Sequence changes in a nanobody directed at the MerR regulatory protein of Thermodesulfobium

Target, MerR regulatory protein (possibly one domain of it): MPETSGFYAISIVSKMLSIHPQTIRRYEELGLICPKKLAGKTRVFSDEDIEILKKIQEFTKDLGINIAGVEVILRLSKRVEELESEVSRLNNLLKSISQEKEGENNESR
Starting binder, a nanobody of 114 residues: QVQLVETGGGLVQPGGSLRLSCTASGFTFSIPVMTWYRQAPGKQRELVAVIFAGGSSSNYTDSVRGRFTISRDNTKNMVYLQMNSLKPEDTAVYYCNVLFKDSWGQGTQVTVSS

Modelled complex:
Amino acid sequence: MPETSGFYAISIVSKMLSIHPQTIRRYEELGLICPKKLAGKTRVFSDEDIEILKKIQEFTKDLGINIAGVEVILRLSKRVEELESEVSRLNNLLKSISQEKEGENNESR
Amino acid sequence: QVQLVETGGGLVQPGGSLRLSCTASGFTFSIPVMTWYRQAPGKQRELVAVIFAGGSSSNYTDSVRGRFTISRDNTKNMVYLQMNSLKPEDTAVYYCNVLFKDSWGQGTQVTVSS
């Protein structure tokens, strides 16, 4: 039976995409892909993980960027995205607080 | 709110030139990687060029290398694509994008036809 009904073992992903398993594990460590662990040990990769890996291949194979450069770019880009999301969340909170304060001032007289 | 706005497309004859611009708004920080993609009718969207923060590092697919130049203004999160020696096969809608964002603008149409 396929152990990954919609999920893939690392060896299959490695063959499918021609990416060494060590490189796939490095991307996991960077948080760029989030495989699940089956039976507490075996990594399985989703279709979403595969699509992320395919995008990485666009940079390496289609653009000719070396793998070390791509890895740094992906790590930094992911971190900036996380910080942007946090700033957006905080700005929305501040907007809500300002609207409540404006309402209180209008009622004071 | 993240928004990407592409401009500068148009109709041009083979051998002509166009300069595309992209403004990325809704970002607090300089975007580490900005890209151009294109999509021809009936084809999948394909990567064209990438530029990194600092503006001195860029890469191109073989089909556009030597003809297209990507550049950026980090202080405004703007990216440009200078397209020279245009060919009919360059006809497509051009999109800019930010790595790992699933947010796309309307794109800008480039048509190369005599």
């Amino acid at each position: 039976m396929p152990e990954t009904s919609g999920f893939y073992a690392i060896s299959i992903v490695s063959k499918m995409l021609s990416i060494h398993p060590q490189t796939i594990r490095r991307y996991e460590e960077l948080g760029l892909i989030c495989p699940k662990k089956l039976a507490g040990k075996t990594r399985v990769f989703s279709d979403e993980d595969i699509e992320i890996l395919k995008k990485i291949q666009e940079f390496t194979k289609d653009l000719g960027i070396n793998i070390a450069g791509v890895e740094v770019i992906l790590r930094l880009s992911k971190r900036v995205e996380e910080l942007e999301s946090e700033v957006s969340r905080l700005n929305n909170l501040l907007k809500s607080i300002s609207q409540e304060k404006e309402g209180e001032n209008n009622e004071s007289r | 709110q993240v928004q990407l706005v592409e401009t500068g497309g148009g109709l041009v004859q083979p051998g002509g030139s166009l300069r595309l611009s992209c403004t990325a708004s809704g970002f607090t920080f300089s975007i580490p990687v900005m890209t151009w993609y294109r999509q021809a009718p009936g084809k999948q969207r394909e990567l064209v060029a990438v530029i990194f923060a600092g503006g001195s590092s860029s890469n191109y697919t073989d089909s556009v290398r030597g003809r297209f130049t990507i550049s950026r203004d980090n202080t405004k999160n703007m990216v440009y694509l200078q397209m020279n020696s245009l060919k009919p096969e360059d006809t497509a809608v051009y999109y800019c994008n930010v790595l790992f964002k699933d947010s796309w603008g309307q794109g800008t149409q480039v048509t190369v036809s005599s």

MerR-family proteins are DNA-binding regulators of transcription. The site on this one is mostly helical, with a greasy strip (F59, L63, I73, L74, V80) bordered by charged residues such as E58 and E84. In the starting model, the nanobody's first loop (CDR1) lies near target E84 and V80, its second (CDR2) near L63, I65 and I73, and its third (CDR3) near F59, L74 and S77. Framework residues L47 and Y37 meet target E58. Residues are numbered sequentially along each chain.

All structures and all effects on binding described here are computed by a structure prediction model; none has been measured at the bench. Each step mutates the best design so far, and a variant replaces that design only if it is predicted to bind better.

Step 1. The mutations are P32R and V33I in CDR1, G55P in CDR2 and F100N in CDR3. P32 rests on target S77 and V80, F100 covers L74 and S77, V33 makes only slight contact, and G55 touches nothing steadily. The variant is predicted to bind about as well as its parent, so the starting design is kept. R32 forms a salt bridge with target E84, but N100 makes only glancing contacts and F29 loses its backbone hydrogen bond to E84. The new charge pairing may be offset by the lost greasy contact.

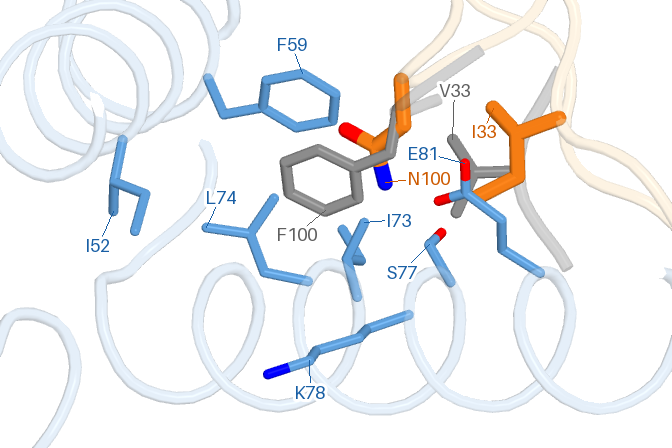
Close-up of F100N and V33I, with the old side chains in gray, the new ones in orange and target residues, including F59, L74 and S77, in blue. In every panel, a dashed line is a polar contact in that particular model; the discussion ignores those that don't recur across predictions.

Step 2. T28I and F100I are made together. T28, in CDR1, hydrogen-bonds to target E84 through both backbone and side chain; F100 lies on L74 and S77. The calculation finds little difference, and the best design so far stays. I28 keeps the backbone bond and rests against E84 and V87, while I100 still touches S77 but not L74. Greasy contact at 28 may make up for the lost side-chain bond.

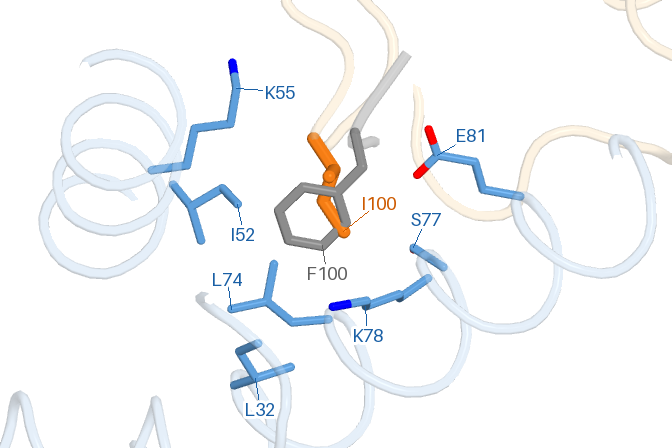
Close-up of F100I with target residues L74, S77, K78 and E81.

Step 3. Three CDR1 mutations, F27M, T28V and F29V, join N59D in CDR2. F27, T28 and F29 gather around target E84, F29 also reaching L83 and V87; N59 lies against L63 and I65. The variant is predicted to bind far more weakly and is dropped. The model settles on no reliable placement for the changed residues. Trading two aromatic rings for smaller side chains may cost contact area, though the four mutations cannot be separated.

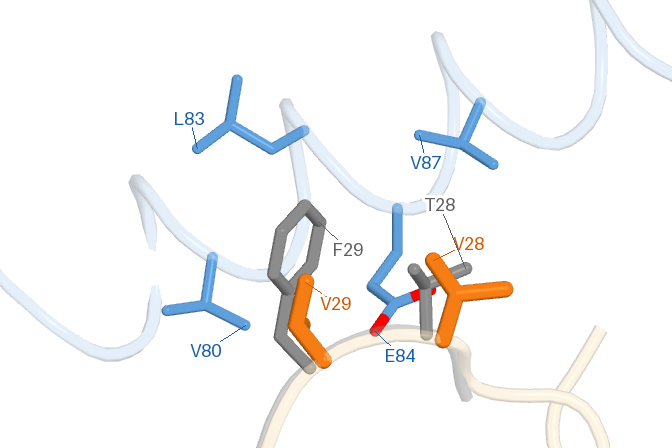
Close-up of F29V and T28V, laid onto the earlier design's pose, near target residues V80, L83, E84 and V87.

Step 4. I31L is a single mutation in CDR1, where I31 has no steady contact with the target. Predicted binding is far worse, so I31 remains. L31 has no dependable position in the model. The two side chains are alike in size and greasiness, and the contacts do not explain so large a loss.

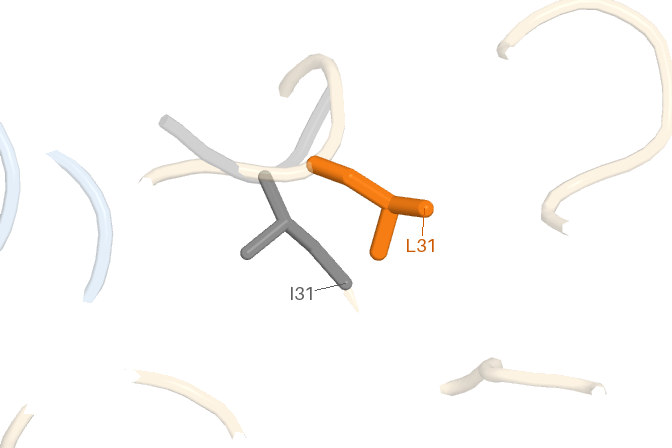
Close-up of I31L, laid onto the earlier design's pose, with no target residue close enough to be drawn.

Step 5. P32Q in CDR1 is paired with L99K in CDR3. P32 rests on target S77 and V80, and L99 on F59 and S77. The pair is strongly disfavored by the calculation, and the best design so far is unchanged. Neither new residue is placed with confidence. A charged lysine is probably a poor substitute for leucine beside F59, but the share of each mutation is unknown.

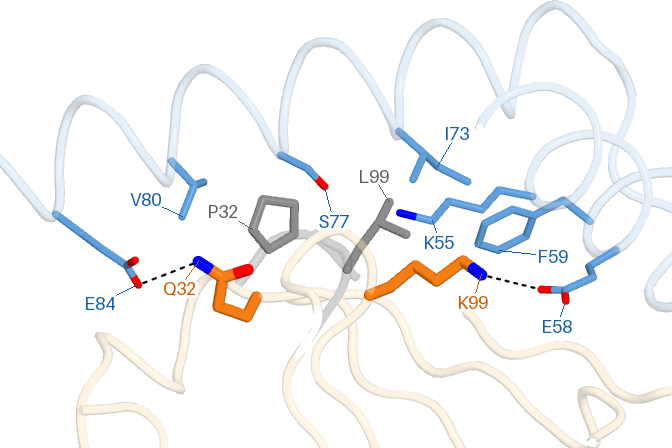
Close-up of L99K and P32Q with target residues including F59, S77, V80 and E84.

Step 6. F27T, F29W and S30T alter CDR1, and V50L alters CDR2. F27 and F29 contact target E84, S30 only grazes V80, and V50 lies on L63. The modelled interaction becomes far weaker, and none of the four is kept. Again the altered residues have no trustworthy pose. The loss of the ring at 27 or the added bulk at 29 could contribute, but nothing here isolates either.

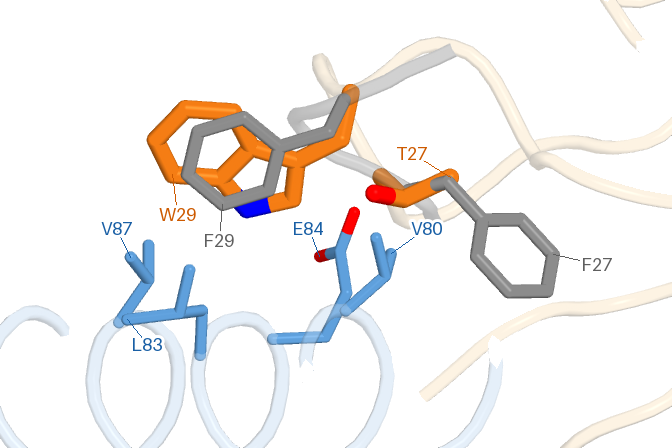
Close-up of F29W and F27T, laid onto the earlier design's pose, near target residues V80, L83, E84 and V87.

Step 7. T35Y in CDR1 and N59Y in CDR2 both introduce tyrosine. T35 has no steady target contact; N59 touches L63 and I65. Predicted binding is essentially unchanged, and the parent is retained. Y35 reaches target F59 and Y59 keeps I65, but Y37 loses its hydrogen bond to E58 and L99 its contact with F59. The new aromatic contacts are probably paid for by those losses.

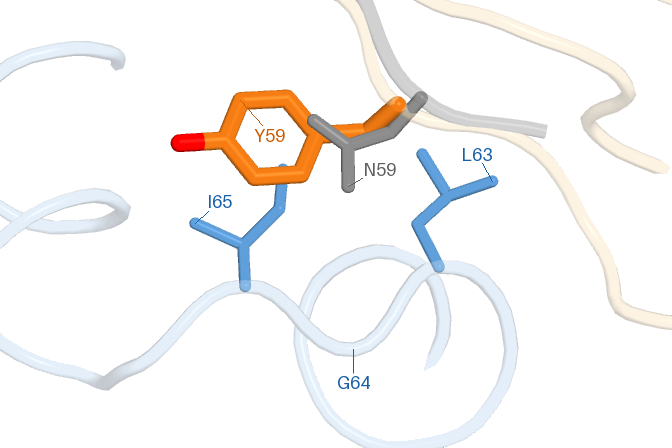
Close-up of N59Y with target residues L63, G64 and I65.

Step 8. T28I, I31L and P32H in CDR1 are combined with F100I in CDR3. At the outset T28 bonds to target E84, I31 touches nothing steadily, P32 rests on S77 and V80, and F100 on L74 and S77. This variant is predicted to bind more tightly and becomes the best design so far, carrying all four mutations. H32 hydrogen-bonds to E84 and touches V80, L31 also meets V80, I100 reaches S77 and E81, and K101 gains a salt bridge with E84. A polar ring at 32 may suit the meeting of greasy V80 and acidic E84. T28I with F100I made little difference in step 2 and I31L alone did harm, so the gain seems to need the combination or P32H.

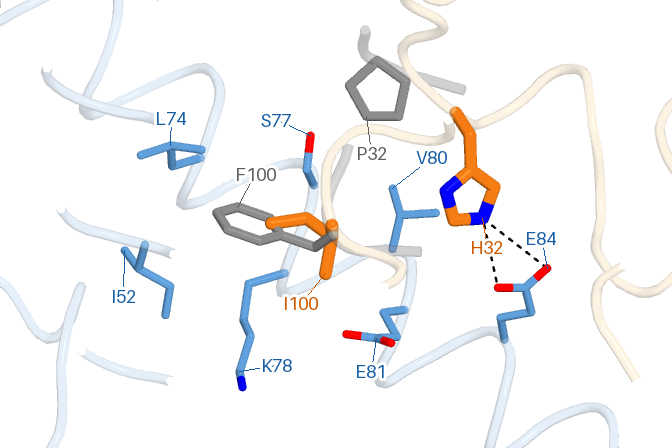
Close-up of F100I and P32H with target residues including S77, V80, E81 and E84.

Step 9. F52Y in CDR2 accompanies D102N in CDR3. F52 lies on target I73, while D102 has no steady contact. The calculation favors the pair, and both mutations are carried forward. Y52 stays on I73, N102 comes lightly against E51, and N59 regains L63. Removing a negative charge near acidic E51 may help, but the two effects are not separated.

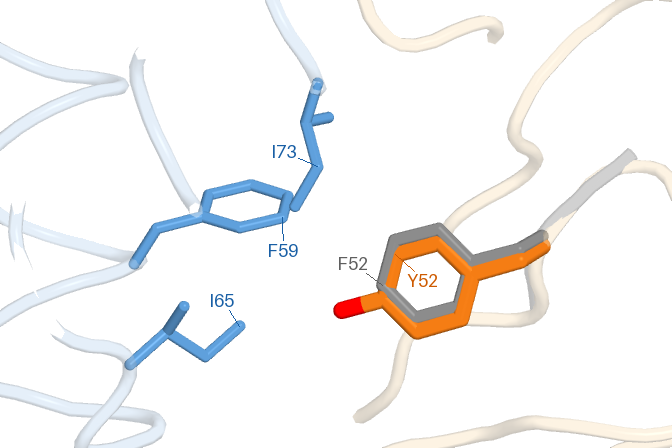
Close-up of F52Y with target residues F59, I65 and I73.

Step 10. H32R and I100N are tried together. H32 touches target V80 and hydrogen-bonds to E84; I100 covers S77, K78 and E81. The variant is predicted to bind more weakly, and H32 and I100 stay. R32 makes a salt bridge with E84, but N100 has only loose contacts, and L31 loses V80. Polar asparagine probably covers this surface less well than isoleucine.

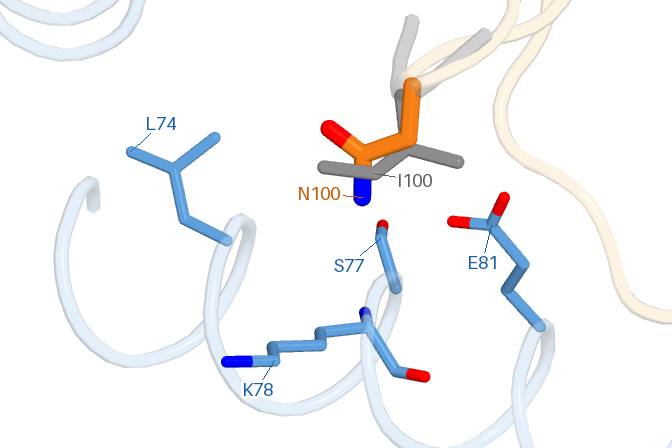
Close-up of I100N with target residues L74, S77, K78 and E81.

Step 11. V33A trims a CDR1 side chain that only brushes target S77. Despite that slight contact, predicted binding falls sharply, and V33 is kept. A33 touches nothing steadily, H32 no longer rests on V80 or E84, and V50 leaves F59. The smaller side chain may leave a gap that unsettles its neighbors.

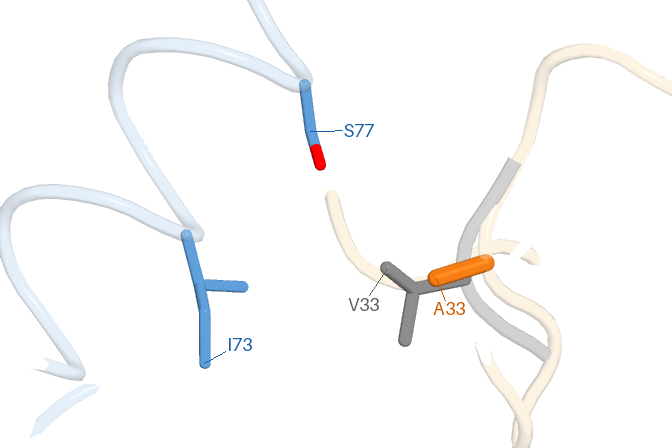
Close-up of V33A with target residues I73 and S77.

Step 12. H32R is now made alone, replacing the histidine that contacts target V80 and E84. It is predicted to bind about equally well, and H32 stays. R32 keeps both contacts and forms salt bridges with E81 and E84, while L99 loses its backbone hydrogen bond to K55. Positive charge suits the two acids, but probably only balances what is lost. The comparison also suggests that I100N accounts for most of the weakening in step 10.

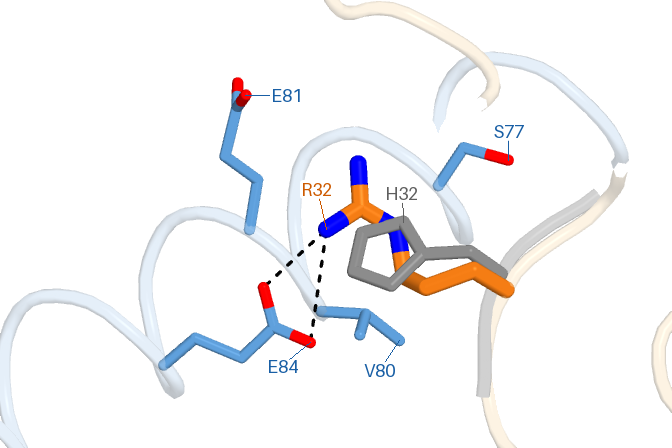
Close-up of H32R with target residues S77, V80, E81 and E84.

Step 13. F27I in CDR1 is joined by L99H in CDR3. F27 now only skims target E84; L99 lies on F59 and L74 and bonds to K55 through its backbone. Predicted binding is far worse, and neither mutation is adopted. The model gives no reliable position for either new residue. Histidine is more polar than leucine and may suit the greasy F59 and L74 poorly, though F27I could also contribute.

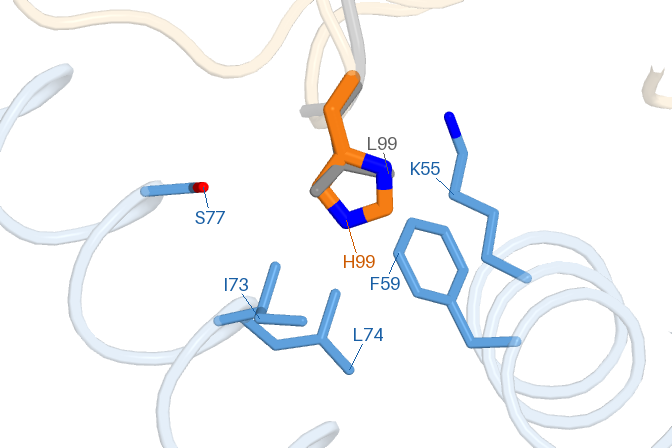
Close-up of L99H with target residues K55, F59, I73, L74 and S77.

Step 14. T35I is a single mutation in CDR1, where T35 makes no steady target contact. The modelled interaction gets stronger, and I35 enters the best design so far. I35 rests on target F59, R45 gains salt bridges with E51 and E58, and N97 hydrogen-bonds to K55. A greasy side chain probably suits F59 better than threonine does.

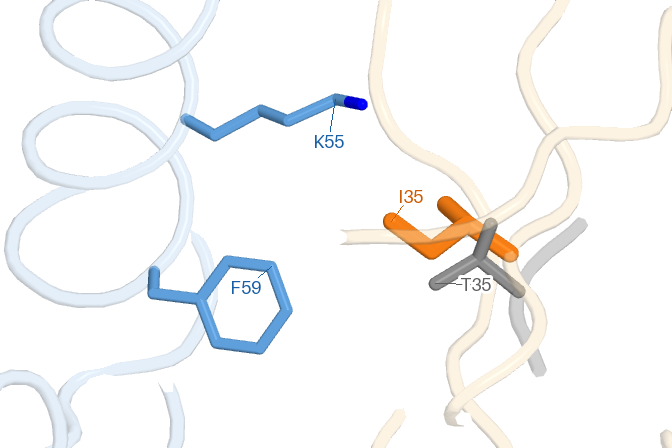
Close-up of T35I with target residues K55 and F59.

Step 15. N97E changes the CDR3 residue that hydrogen-bonds to target K55. It is predicted to impair binding, and N97 is retained. E97 forms a salt bridge with K55 but also sits near E51, a like charge, and the backbone bonds of V98, L99 and K101 to K55 disappear. Repulsion from E51 may outweigh the new attraction.

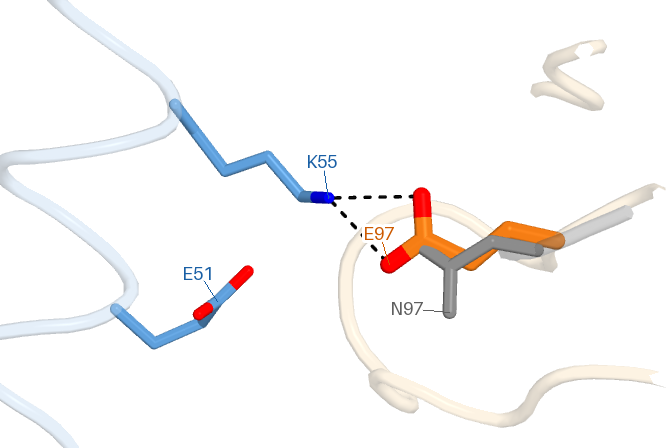
Close-up of N97E with target residues E51 and K55.

Step 16. L31E is combined with three CDR3 mutations, N97D, L99P and N102I. L31 touches target V80, N97 bonds to K55, L99 covers F59 and L74, and N102 lies against E51. The combination is heavily disfavored, and the best design so far stands. None of the new residues has a dependable pose. D97, like E97 before it, may bring unwelcome negative charge near E51, but the four contributions cannot be told apart.

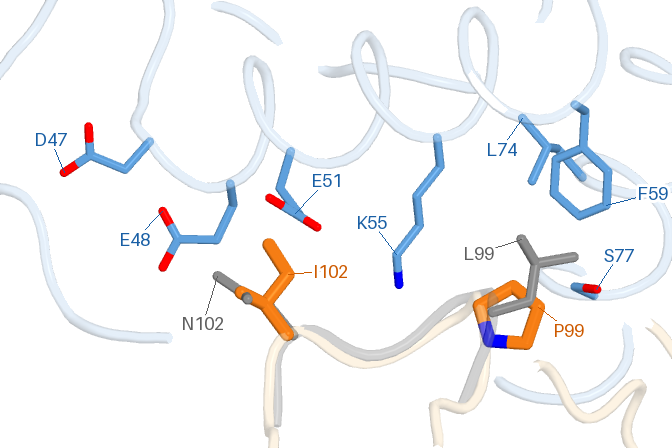
Close-up of L99P and N102I with target residues including E51, K55, F59 and L74.

Step 17. V50L in CDR2 and L99W in CDR3 both enlarge greasy side chains. V50 lies on target F59 and L63; L99 covers F59 and L74 and bonds to K55 through its backbone. Predicted binding is much worse, and both original residues remain. L50 and W99 keep those contacts, and W99 adds I73, yet R45 loses its salt bridges and N97 its bond to K55. The extra bulk may displace these polar partners.

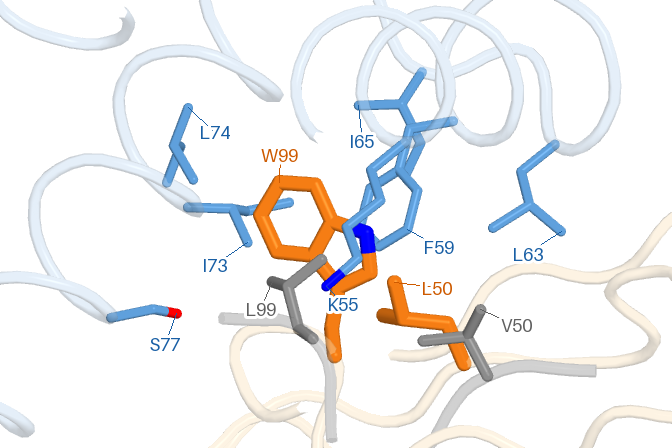
Close-up of L99W and V50L with target residues including K55, F59, L63 and L74.

The overall best is the design from step 14, which carries T28I, I31L, P32H, T35I, F52Y, F100I and D102N and is predicted to bind far more tightly than the starting nanobody.

Final binder: QVQLVETGGGLVQPGGSLRLSCTASGFIFSLHVMIWYRQAPGKQRELVAVIYAGGSSSNYTDSVRGRFTISRDNTKNMVYLQMNSLKPEDTAVYYCNVLIKNSWGQGTQVTVSS

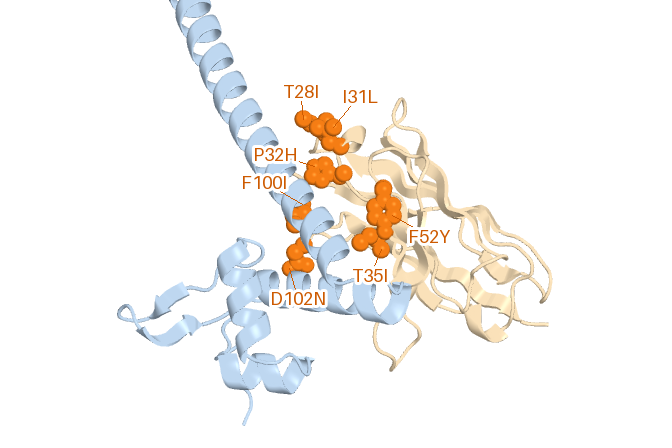
The whole final complex, with the target in pale blue, the binder in pale orange and the side chains that differ from the start as orange spheres.

What this target wants from a binder, as far as the predictions go, is a greasy center with well-placed polar edges. Around target F59, L63 and L74, they favor L99, V50, L47 and I35. Every replacement tried at 99 (lysine, histidine, proline, tryptophan) came with a large loss, though always alongside another mutation. At 35, isoleucine helps by itself, while tyrosine, tested only with N59Y, changes little. V33 needs more bulk than alanine, despite its slight contact.

Near target V80, E81 and E84, position 32 accepts histidine or arginine about equally, and K101 adds a positive charge. At 100, isoleucine appears preferable to asparagine. Leucine at 31 belongs to the best design but fails alone in the starting one, so its value seems to depend on its neighbors.

Around target K55 and E51, the predictions favor neutral N97, with R45 pairing with E51 and E58. Glutamate at 97 is best avoided even though K55 is close, because E51 is close too. N102 and Y52 arrived together, so their separate worth is unknown, as are the separate costs of changing F27 and F29.